Side-chain changes in a minibinder directed at an ASCH domain protein

The target, an ASCH domain protein from Alphaproteobacteria: MIEGDPCLRTLFLAKAIWEELDEETWNDPQLGVRYGQLEADFDRYVTGDTIPIGMDPYGKGDGAFMARIDPPHLGIWTIRSVAPKPAIRVFGAFCEPDLFVGLITRVRRDLGGPGSREWANAREDAIQRWDNLFPGHTRLTGGSLDDFFLQKAIIV

The starting design, a minibinder of 94 residues: RRRRRSFRDGNLDPNDEEELAALEAGDADDPDEQFLRNSARFFRSQRARLRAALRAAGGDGDDEDVDEAIAEQVREQAERLADNIEIVLPAPPP

Predicted starting complex, target first:
């Protein structure tokens, strides 16, 4: 038995995520290539690879593969698929350590700067989709990296 | 390229606790086994959370009544997930 094998993380995706991307792809032929890279980023997560994490107070999210967004108590995170352009954010939340649910997808340039209305709207849309899918179920929260990841996550 | 599987493809009974426990405890050496183990882990976690919530709400009820209420809620959750959620599987090795 090899250390870390067969350690896998779990990724659930709301089916609507792909419908939103498919509309964007129809209008931009380069999004098909971009979509393929997003799937490769999902593979990185589920294979249990080492992933850099942005999580206040320790990291700002520069270079992070996943980052928790403000406010921390709402339990909303993004997967950051940064290249090729346009960069994509998958907003979601954890059910359990290493069990992430991707809820909505946004193109990064449409979100504006930090603290923008567009960021707040995406967060709220993700929360509403969670509540529709998991009524009565609280999203995972916590102050430590180990509250969310069982292995190979590092603060950046 | 993409490997996604409907949550329903596992065909797990979310209330068959013996089966779910066996899946969670077993080895999961490939993506299909990991899919089933992660689905089972989720359902067991849901049952535990619902049991704790019912008991915190003053449920001194008989364990059979608590188990029946949990089973009903877990079935409803499973049906909602089956139509709305996909599980991403790892890519096969090159």
């Amino acid at each position: 038995m090899i250390e870390g094998d067969p350690c896998l993380r779990t990724l659930f995706l709301a089916k609507a995520i792909w419908e939103e991307l498919d509309e964007e792809t129809w209008n931009d032929p380069q999004l098909g290539v971009r979509y393929g890279q997003l799937e490769a980023d999902f593979d990185r997560y589920v294979t249990g690879d080492t992933i850099p994490i942005g999580m206040d107070p320790y990291g700002k999210g520069d270079g992070a593969f996943m980052a928790r967004i403000d406010p921390p108590h709402l339990g909303i995170w993004t997967i950051r698929s940064v290249a090729p352009k346009p960069a994509i954010r998958v907003f979601g939340a954890f059910c359990e350590p290493d069990l992430f649910v991707g809820l909505i997808t946004r193109v990064r340039r449409d979100l504006g700067g930090p603290g923008s209305r567009e960021w707040a709207n995406a967060r709220e849309d993700a929360i509403q989709r969670w509540d529709n899918l998991f009524p009565g179920h609280t999203r995972l929260t916590g102050g430590s990296l180990d509250d969310f990841f069982l292995q190979k996550a590092i603060i950046v | 390229r993409r490997r996604r599987r409907s949550f329903r493809d596992g065909n797990l009974d979310p209330n068959d606790e013996e089966e779910l426990a066996a899946l969670e405890a077993g080895d999961a050496d490939d993506p299909d086994e990991q899919f089933l183990r992660n689905s089972a882990r989720f359902f067991r976690s849901q049952r535990a959370r619902l049991r704790a919530a019912l008991r915190a709400a003053g449920g001194d009820g008989d364990d059979e009544d608590v188990d029946e209420a949990i089973a009903e809620q877990v079935r409803e959750q499973a049906e909602r997930l089956a139509d709305n959620i996909e599980i991403v599987l790892p890519a096969p090795p090159p």

The site centers on a target strand running from Thr10 to Ala14, which pairs with the binder's strand through backbone hydrogen bonds. Target Trp18, Glu39 and Val46 meet the binder's terminal loops, while target Glu96, Leu99, Leu133 and Phe134 face its second and third helices.

All structures and effects on binding described here are computed predictions, and none has been measured in the laboratory. Each mutant is made from, and compared with, the best design so far, called the reference, which is initially the starting design.

1. Leu50Ala/Glu79Asp shortens side chains in the binder's second and third helices, neither in steady contact with the target. The pair is predicted to be neutral. The new residues also stay clear of the target, which probably explains the indifference, and the reference stands.

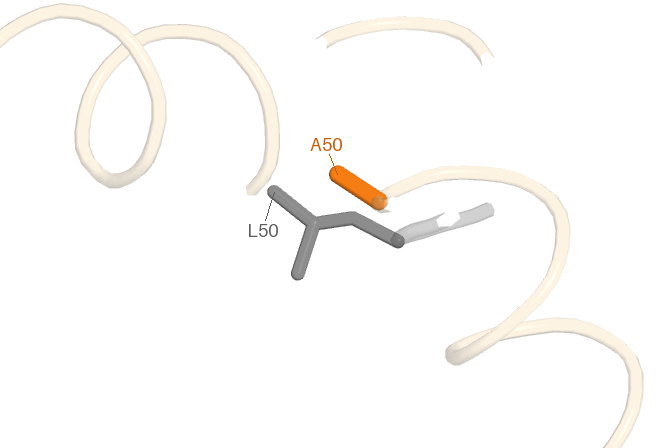
The Leu50Ala change, with the old side chain gray and the new one orange; target residues, blue in the close-ups, are too distant to appear here. Here and below, any dashes link polar atoms that lie close in one sampled model; some don't hold up in repeat predictions, and the text doesn't count them.

2. Arg1Leu/Asp29Glu/Arg49Gln alters two binder loop residues without stable contacts, along with Arg49 of the second helix, which forms a salt bridge with target Glu96 and a hydrogen bond to the Cys95 backbone. Predicted affinity is essentially unchanged. Gln49 instead hydrogen-bonds to target His137 and the Thr138 backbone, while Glu29 lies near the like charge of target Glu3. Gains and losses may cancel, and the changes are not kept.

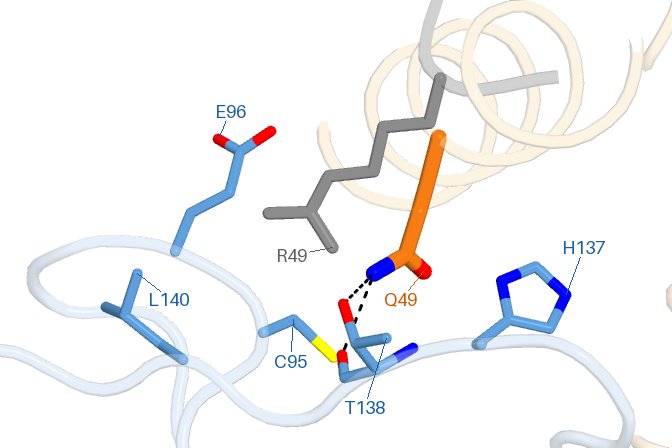
Arg49Gln beside target Cys95, Glu96, His137 and Thr138.

3. Arg1Asn/Phe7Gln changes the binder's N-terminal loop, where Arg1 has no regular partner and Phe7 rests against target Phe12. The mutant is expected to be a much weaker binder and is discarded. It cannot be placed reliably on the target, so its contacts are unknown. Loss of aromatic packing is a plausible cause, although Phe7Gln is not tested alone.

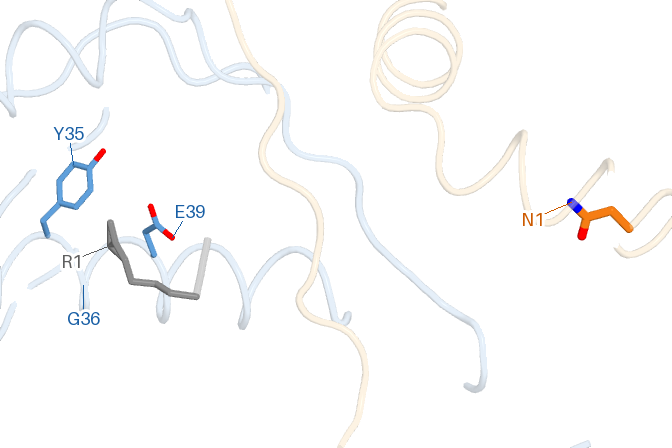
Arg1Asn, overlaid on the reference pose, with target Tyr35, Gly36 and Glu39.

4. Asp29Tyr puts an aromatic ring at a binder loop position that makes no lasting contact. The change is computed to be neutral and is not retained. Tyr29 lies against target Ile2 and Gly4, and binder Arg49 gains contact with target His137, but this peripheral packing appears to add little.

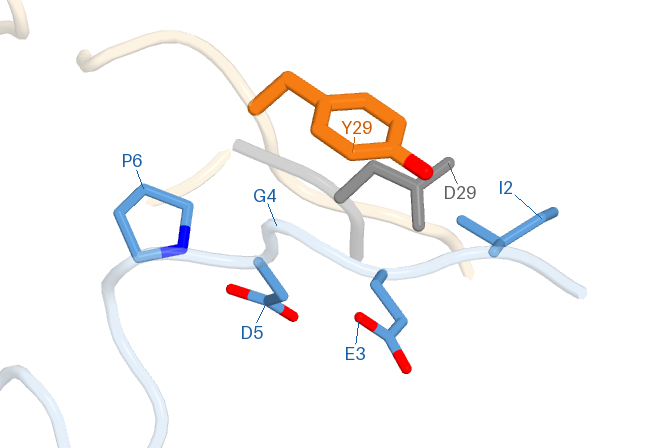
Asp29Tyr with the target segment from Ile2 to Pro6.

5. Glu86Val falls in the binder's strand, where Glu86 pairs with the backbone of target Leu13 and touches Lys15. The change is predicted to improve binding, and this mutant becomes the reference. Val86 preserves those contacts and also reaches target Trp18. Elsewhere, binder Arg49 gains packing with target His137, while binder Ser45 and Gln77 lose theirs with target Glu96 and Phe134, respectively. Valine probably helps because its branched, nonpolar side chain favors a strand and suits the neighboring indole ring.

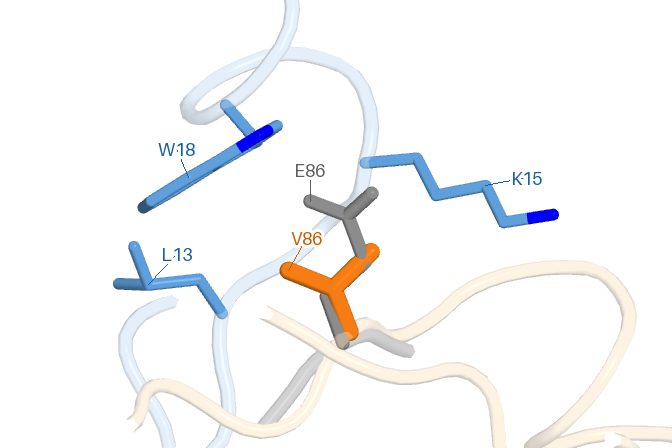
Glu86Val with target Leu13, Lys15 and Trp18.

6. Arg4His/Ile87Tyr replaces a binder loop residue lying against target Trp18 and a strand residue lying against target Phe12. Predicted affinity is higher, and both changes are carried forward. His4 adds a hydrogen bond to its packing with Trp18, and Tyr87 covers target Thr10 as well as Phe12. Among several shifts elsewhere, binder Arg3 meets Trp18 and Gln77 regains target Phe134. Broader coverage of the target strand and the new hydrogen bond are both possible causes, which this mutant cannot separate.

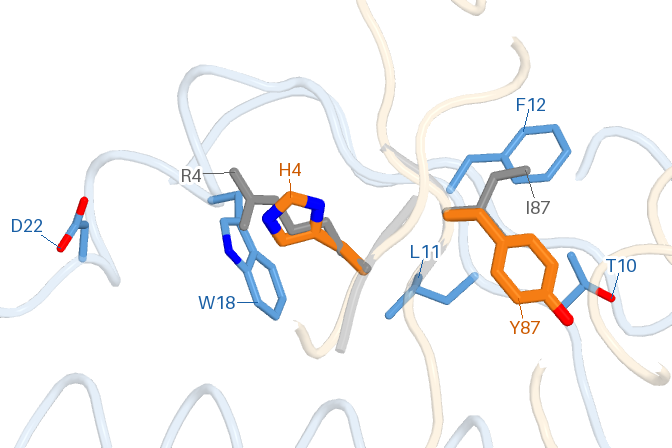
Arg4His/Ile87Tyr with target Thr10, Leu11, Phe12 and Trp18.

7. Ile85Phe enlarges a binder strand residue seated among target Phe12, Leu13 and Leu133. The change is computed to be unfavorable, so isoleucine stays. The ring reaches further, to target Ala14, Val101, Leu103 and Phe134, but amid other rearrangements binder Arg49 and Gln77 lose their hydrogen bonds to target His137 and Leu133. The extra bulk may disturb the seating of the helices, so that touching more residues gives a poorer overall fit.

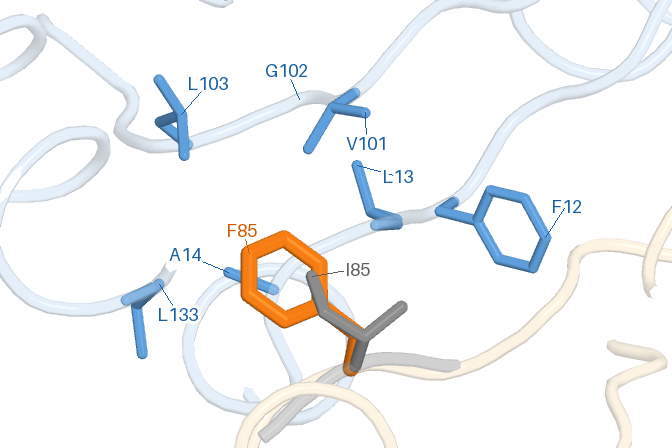
Ile85Phe among target Phe12, Leu13, Ala14, Val101, Leu103 and Leu133.

8. Arg37Met removes a charge from the binder's second helix, where Arg37 only grazes target Pro6 and Leu8. Predicted binding is about the same, and the reference is unaltered. Met37 finds no stable partner, suggesting that the original contacts matter little.

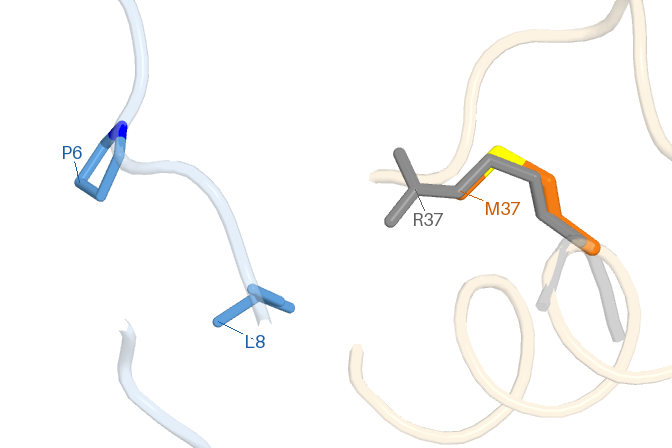
Arg37Met near target Pro6 and Leu8.

9. Ser45Arg/Gln77Leu/Asn84Gln involves both interface helices of the binder. Ser45 hydrogen-bonds to target Glu96; Gln77 bonds to the backbone of target Leu133 and touches Phe134; Asn84 pairs with the backbone of target Lys15 and touches Leu133. The combination is predicted to be beneficial and becomes the reference. Arg45 forms a salt bridge with Glu96, Leu77 gives up the hydrogen bond but remains against Phe134, and Gln84 keeps its predecessor's contacts. Binder Asp83 loses a backbone hydrogen bond to Lys15. Charge pairing and a less polar neighbor for Phe134 may outweigh the losses, though no single change can be credited.

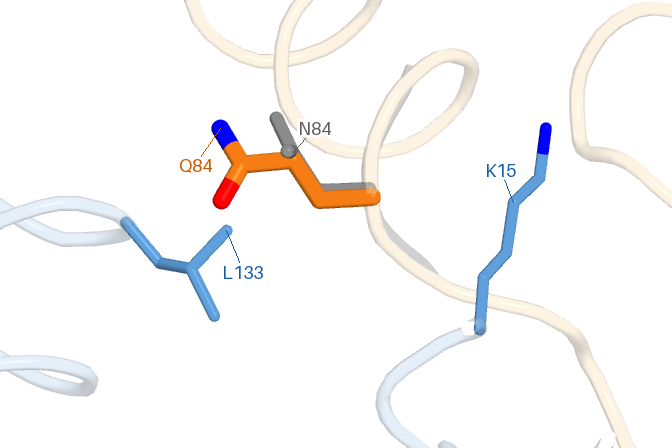
Asn84Gln with target Lys15 and Leu133.

10. Arg45Pro/Gln46Glu/Ala82Leu replaces the binder arginine paired with target Glu96, a neighbor that brushes target His137, and a third-helix alanine whose backbone bonds to target Lys15. The set is predicted to be strongly deleterious and is dropped. No dependable bound arrangement emerges, so contacts cannot explain the result. Proline would remove the salt bridge and could disrupt the second helix, but the other changes may also contribute.

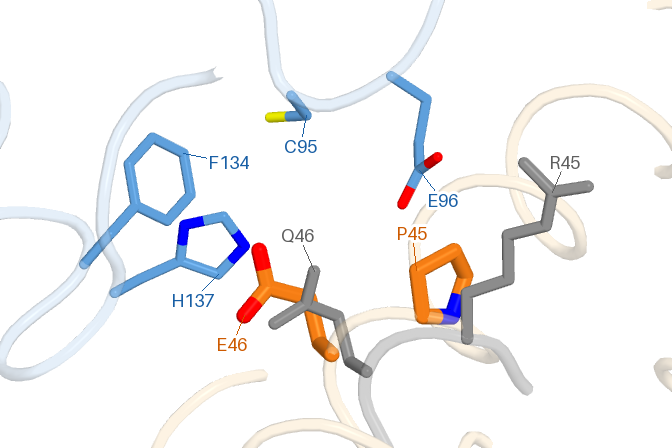
Arg45Pro/Gln46Glu with target Cys95, Glu96, Phe134 and His137.

11. His4Lys revisits the binder loop residue that both contacts and hydrogen-bonds to target Trp18. The change is predicted to be neutral, and histidine remains. Lys4 keeps the packing without the hydrogen bond, which therefore seems dispensable. This hints, without proving it, that Tyr87 matters more in mutant 6.

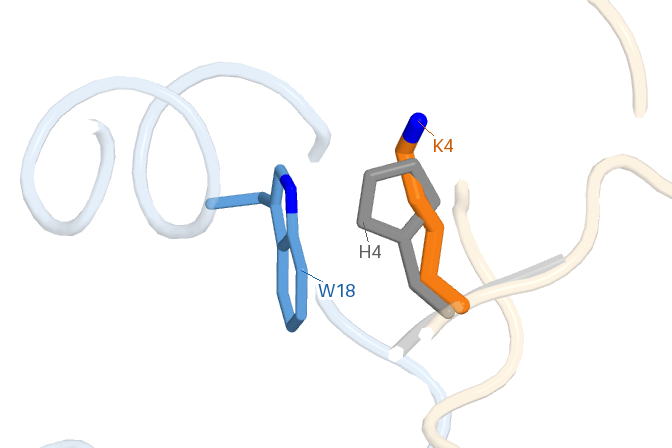
His4Lys beside target Trp18.

12. Arg3Lys alters the adjacent binder residue, which lies against target Trp18 and forms salt bridges with Glu39 and Asp43. The mutant is expected to bind about as well as the reference and is not adopted. Lys3 retains Trp18 and Glu39 but not Asp43, so a long cationic side chain of either kind appears sufficient.

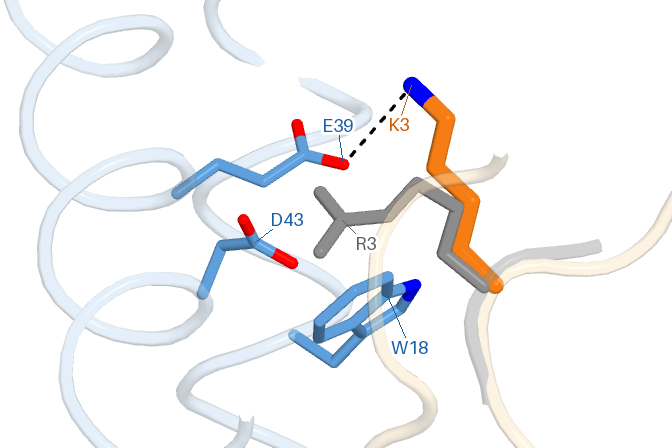
Arg3Lys with target Trp18, Glu39 and Asp43.

13. Arg37Lys conserves the charge at a second-helix position that has no persistent target contact in the current reference. Predicted affinity hardly moves, and arginine stays. Lys37 is equally unengaged, consistent with the tolerance of methionine here.

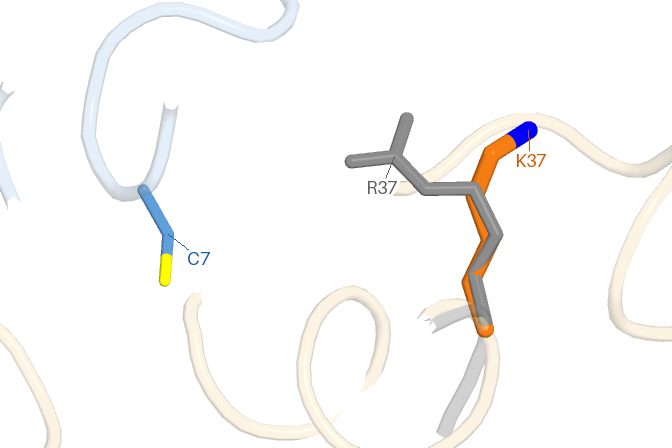
Arg37Lys near target Cys7.

14. Gln34Trp introduces a large ring into the binder's second helix, where glutamine lightly touches target Pro6. The computed effect is neutral, and the change is left behind. Trp34 settles against target Pro6 and Cys7, while binder Leu81 loses contact with target Phe134. A gain at the rim may be offset nearer the center.

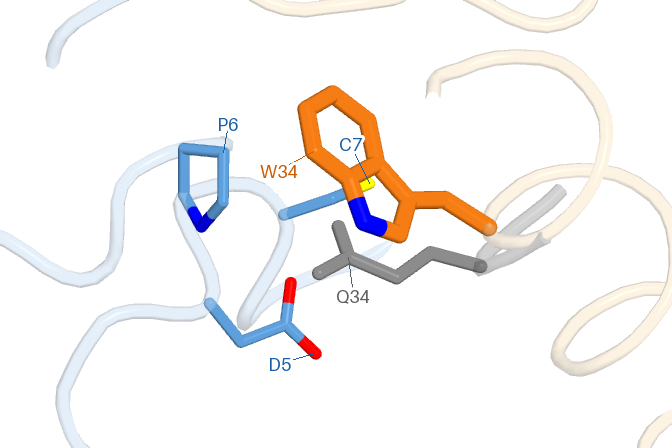
Gln34Trp with target Asp5, Pro6 and Cys7.

15. Gln84Arg/Leu89Phe changes the residues flanking the binder's strand. Gln84 pairs with the backbone of target Lys15 and touches Leu133, while Leu89 only skims target Val46. The pair is predicted to impair binding severely and is rejected. Arg84 keeps the old contacts and adds a hydrogen bond to the backbone of target Asn132. Phe89 makes marginal contact with target Asp43 and Val46, but binder Val88 loses its packing against Val46. Displacement of this end of the strand may be responsible.

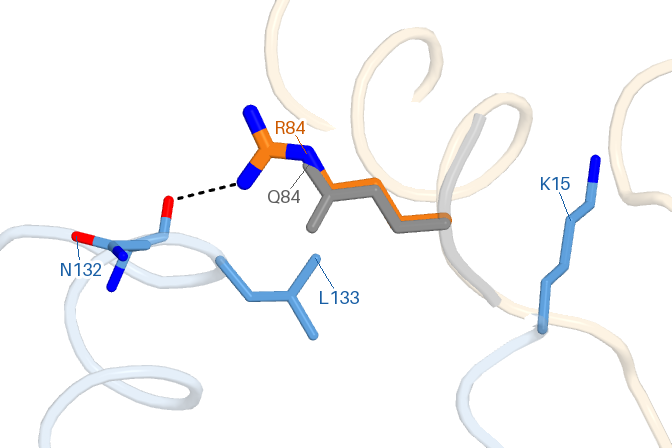
Gln84Arg with target Lys15, Asn132 and Leu133.

16. Leu81Ile/Leu89Ala/Pro93Lys alters a third-helix leucine resting on target Phe134, the loop leucine near target Val46, and a tail proline without a steady partner. Predicted affinity is much lower, and the reference holds. Ile81 still meets Phe134, Ala89 grazes target Asp43 and Val46, and Lys93 remains free. Again binder Val88 loses Val46. Since this follows both a larger and a smaller residue at position 89, leucine may help position the strand, although neither mutant isolates it.

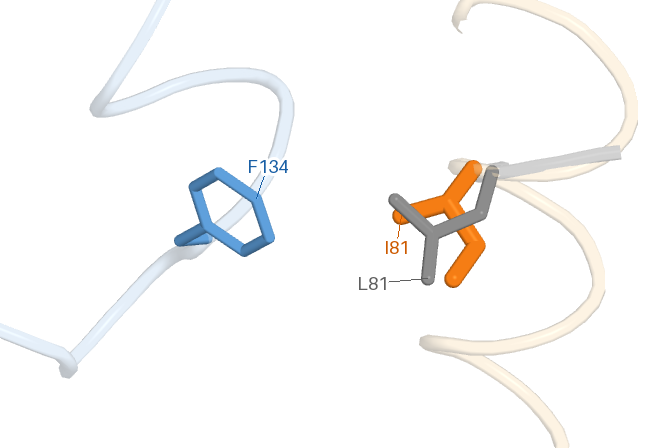
Leu81Ile beside target Phe134.

17. Phe42Lys places a charge in the binder's second helix, where the phenyl ring contacts target Phe12, Leu99 and Phe134. The change is computed to be highly unfavorable and is not kept. Lys42 retains only Phe134, and a new salt bridge between binder Arg41 and target Glu96 does not compensate. A flexible, charged side chain probably covers this hydrophobic patch poorly and is costly to bury.

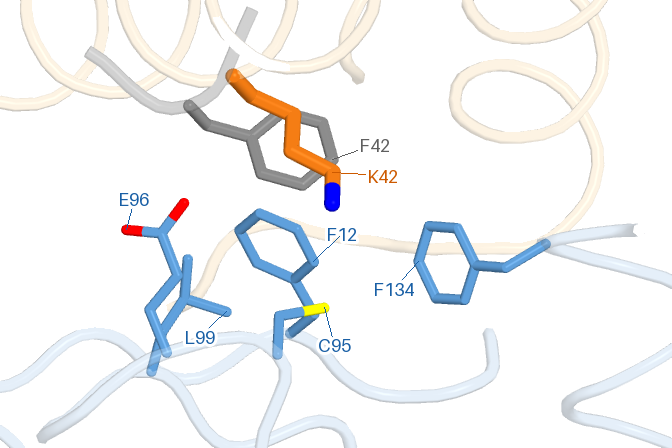
Phe42Lys with target Phe12, Glu96, Leu99 and Phe134.

The best design overall is mutant 9, which carries Arg4His/Ser45Arg/Gln77Leu/Asn84Gln/Glu86Val/Ile87Tyr. Its interface is modelled with confidence, and it is expected to be a far stronger binder than the starting design.

Its sequence: RRRHRSFRDGNLDPNDEEELAALEAGDADDPDEQFLRNSARFFRRQRARLRAALRAAGGDGDDEDVDEAIAEQVRELAERLADQIVYVLPAPPP

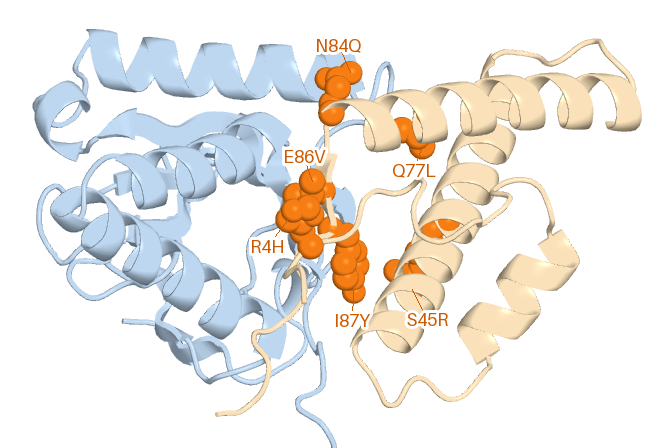
The final complex, with the target pale blue, the binder pale orange and the side chains that differ from the start as orange spheres.

Against this target, the predictions favor a binder strand paired with target Leu11 and Leu13 and lined with largely nonpolar side chains: isoleucine at 85, valine at 86 and 88, and probably tyrosine at 87. Of the retained changes, only Val86 is shown to help on its own. Beside the strand, they favor Phe42 on the patch formed by target Phe12, Leu99 and Phe134, with binder Phe7, Leu77 and Leu81 completing the hydrophobic cover in the best design. At the edges, that design sets positive side chains at 3 and 45 against target Glu39 and Glu96, while either histidine or lysine at 4 serves against target Trp18.

The predictions disfavor the bulk of phenylalanine at binder position 85 and the charge of lysine at 42. Less certainly, because the changes come in combination, they argue against a polar residue at 7, proline at 45 and replacement of Leu89. The changes tried at peripheral positions 29, 34, 37, 50 and 79 bring no predicted gain.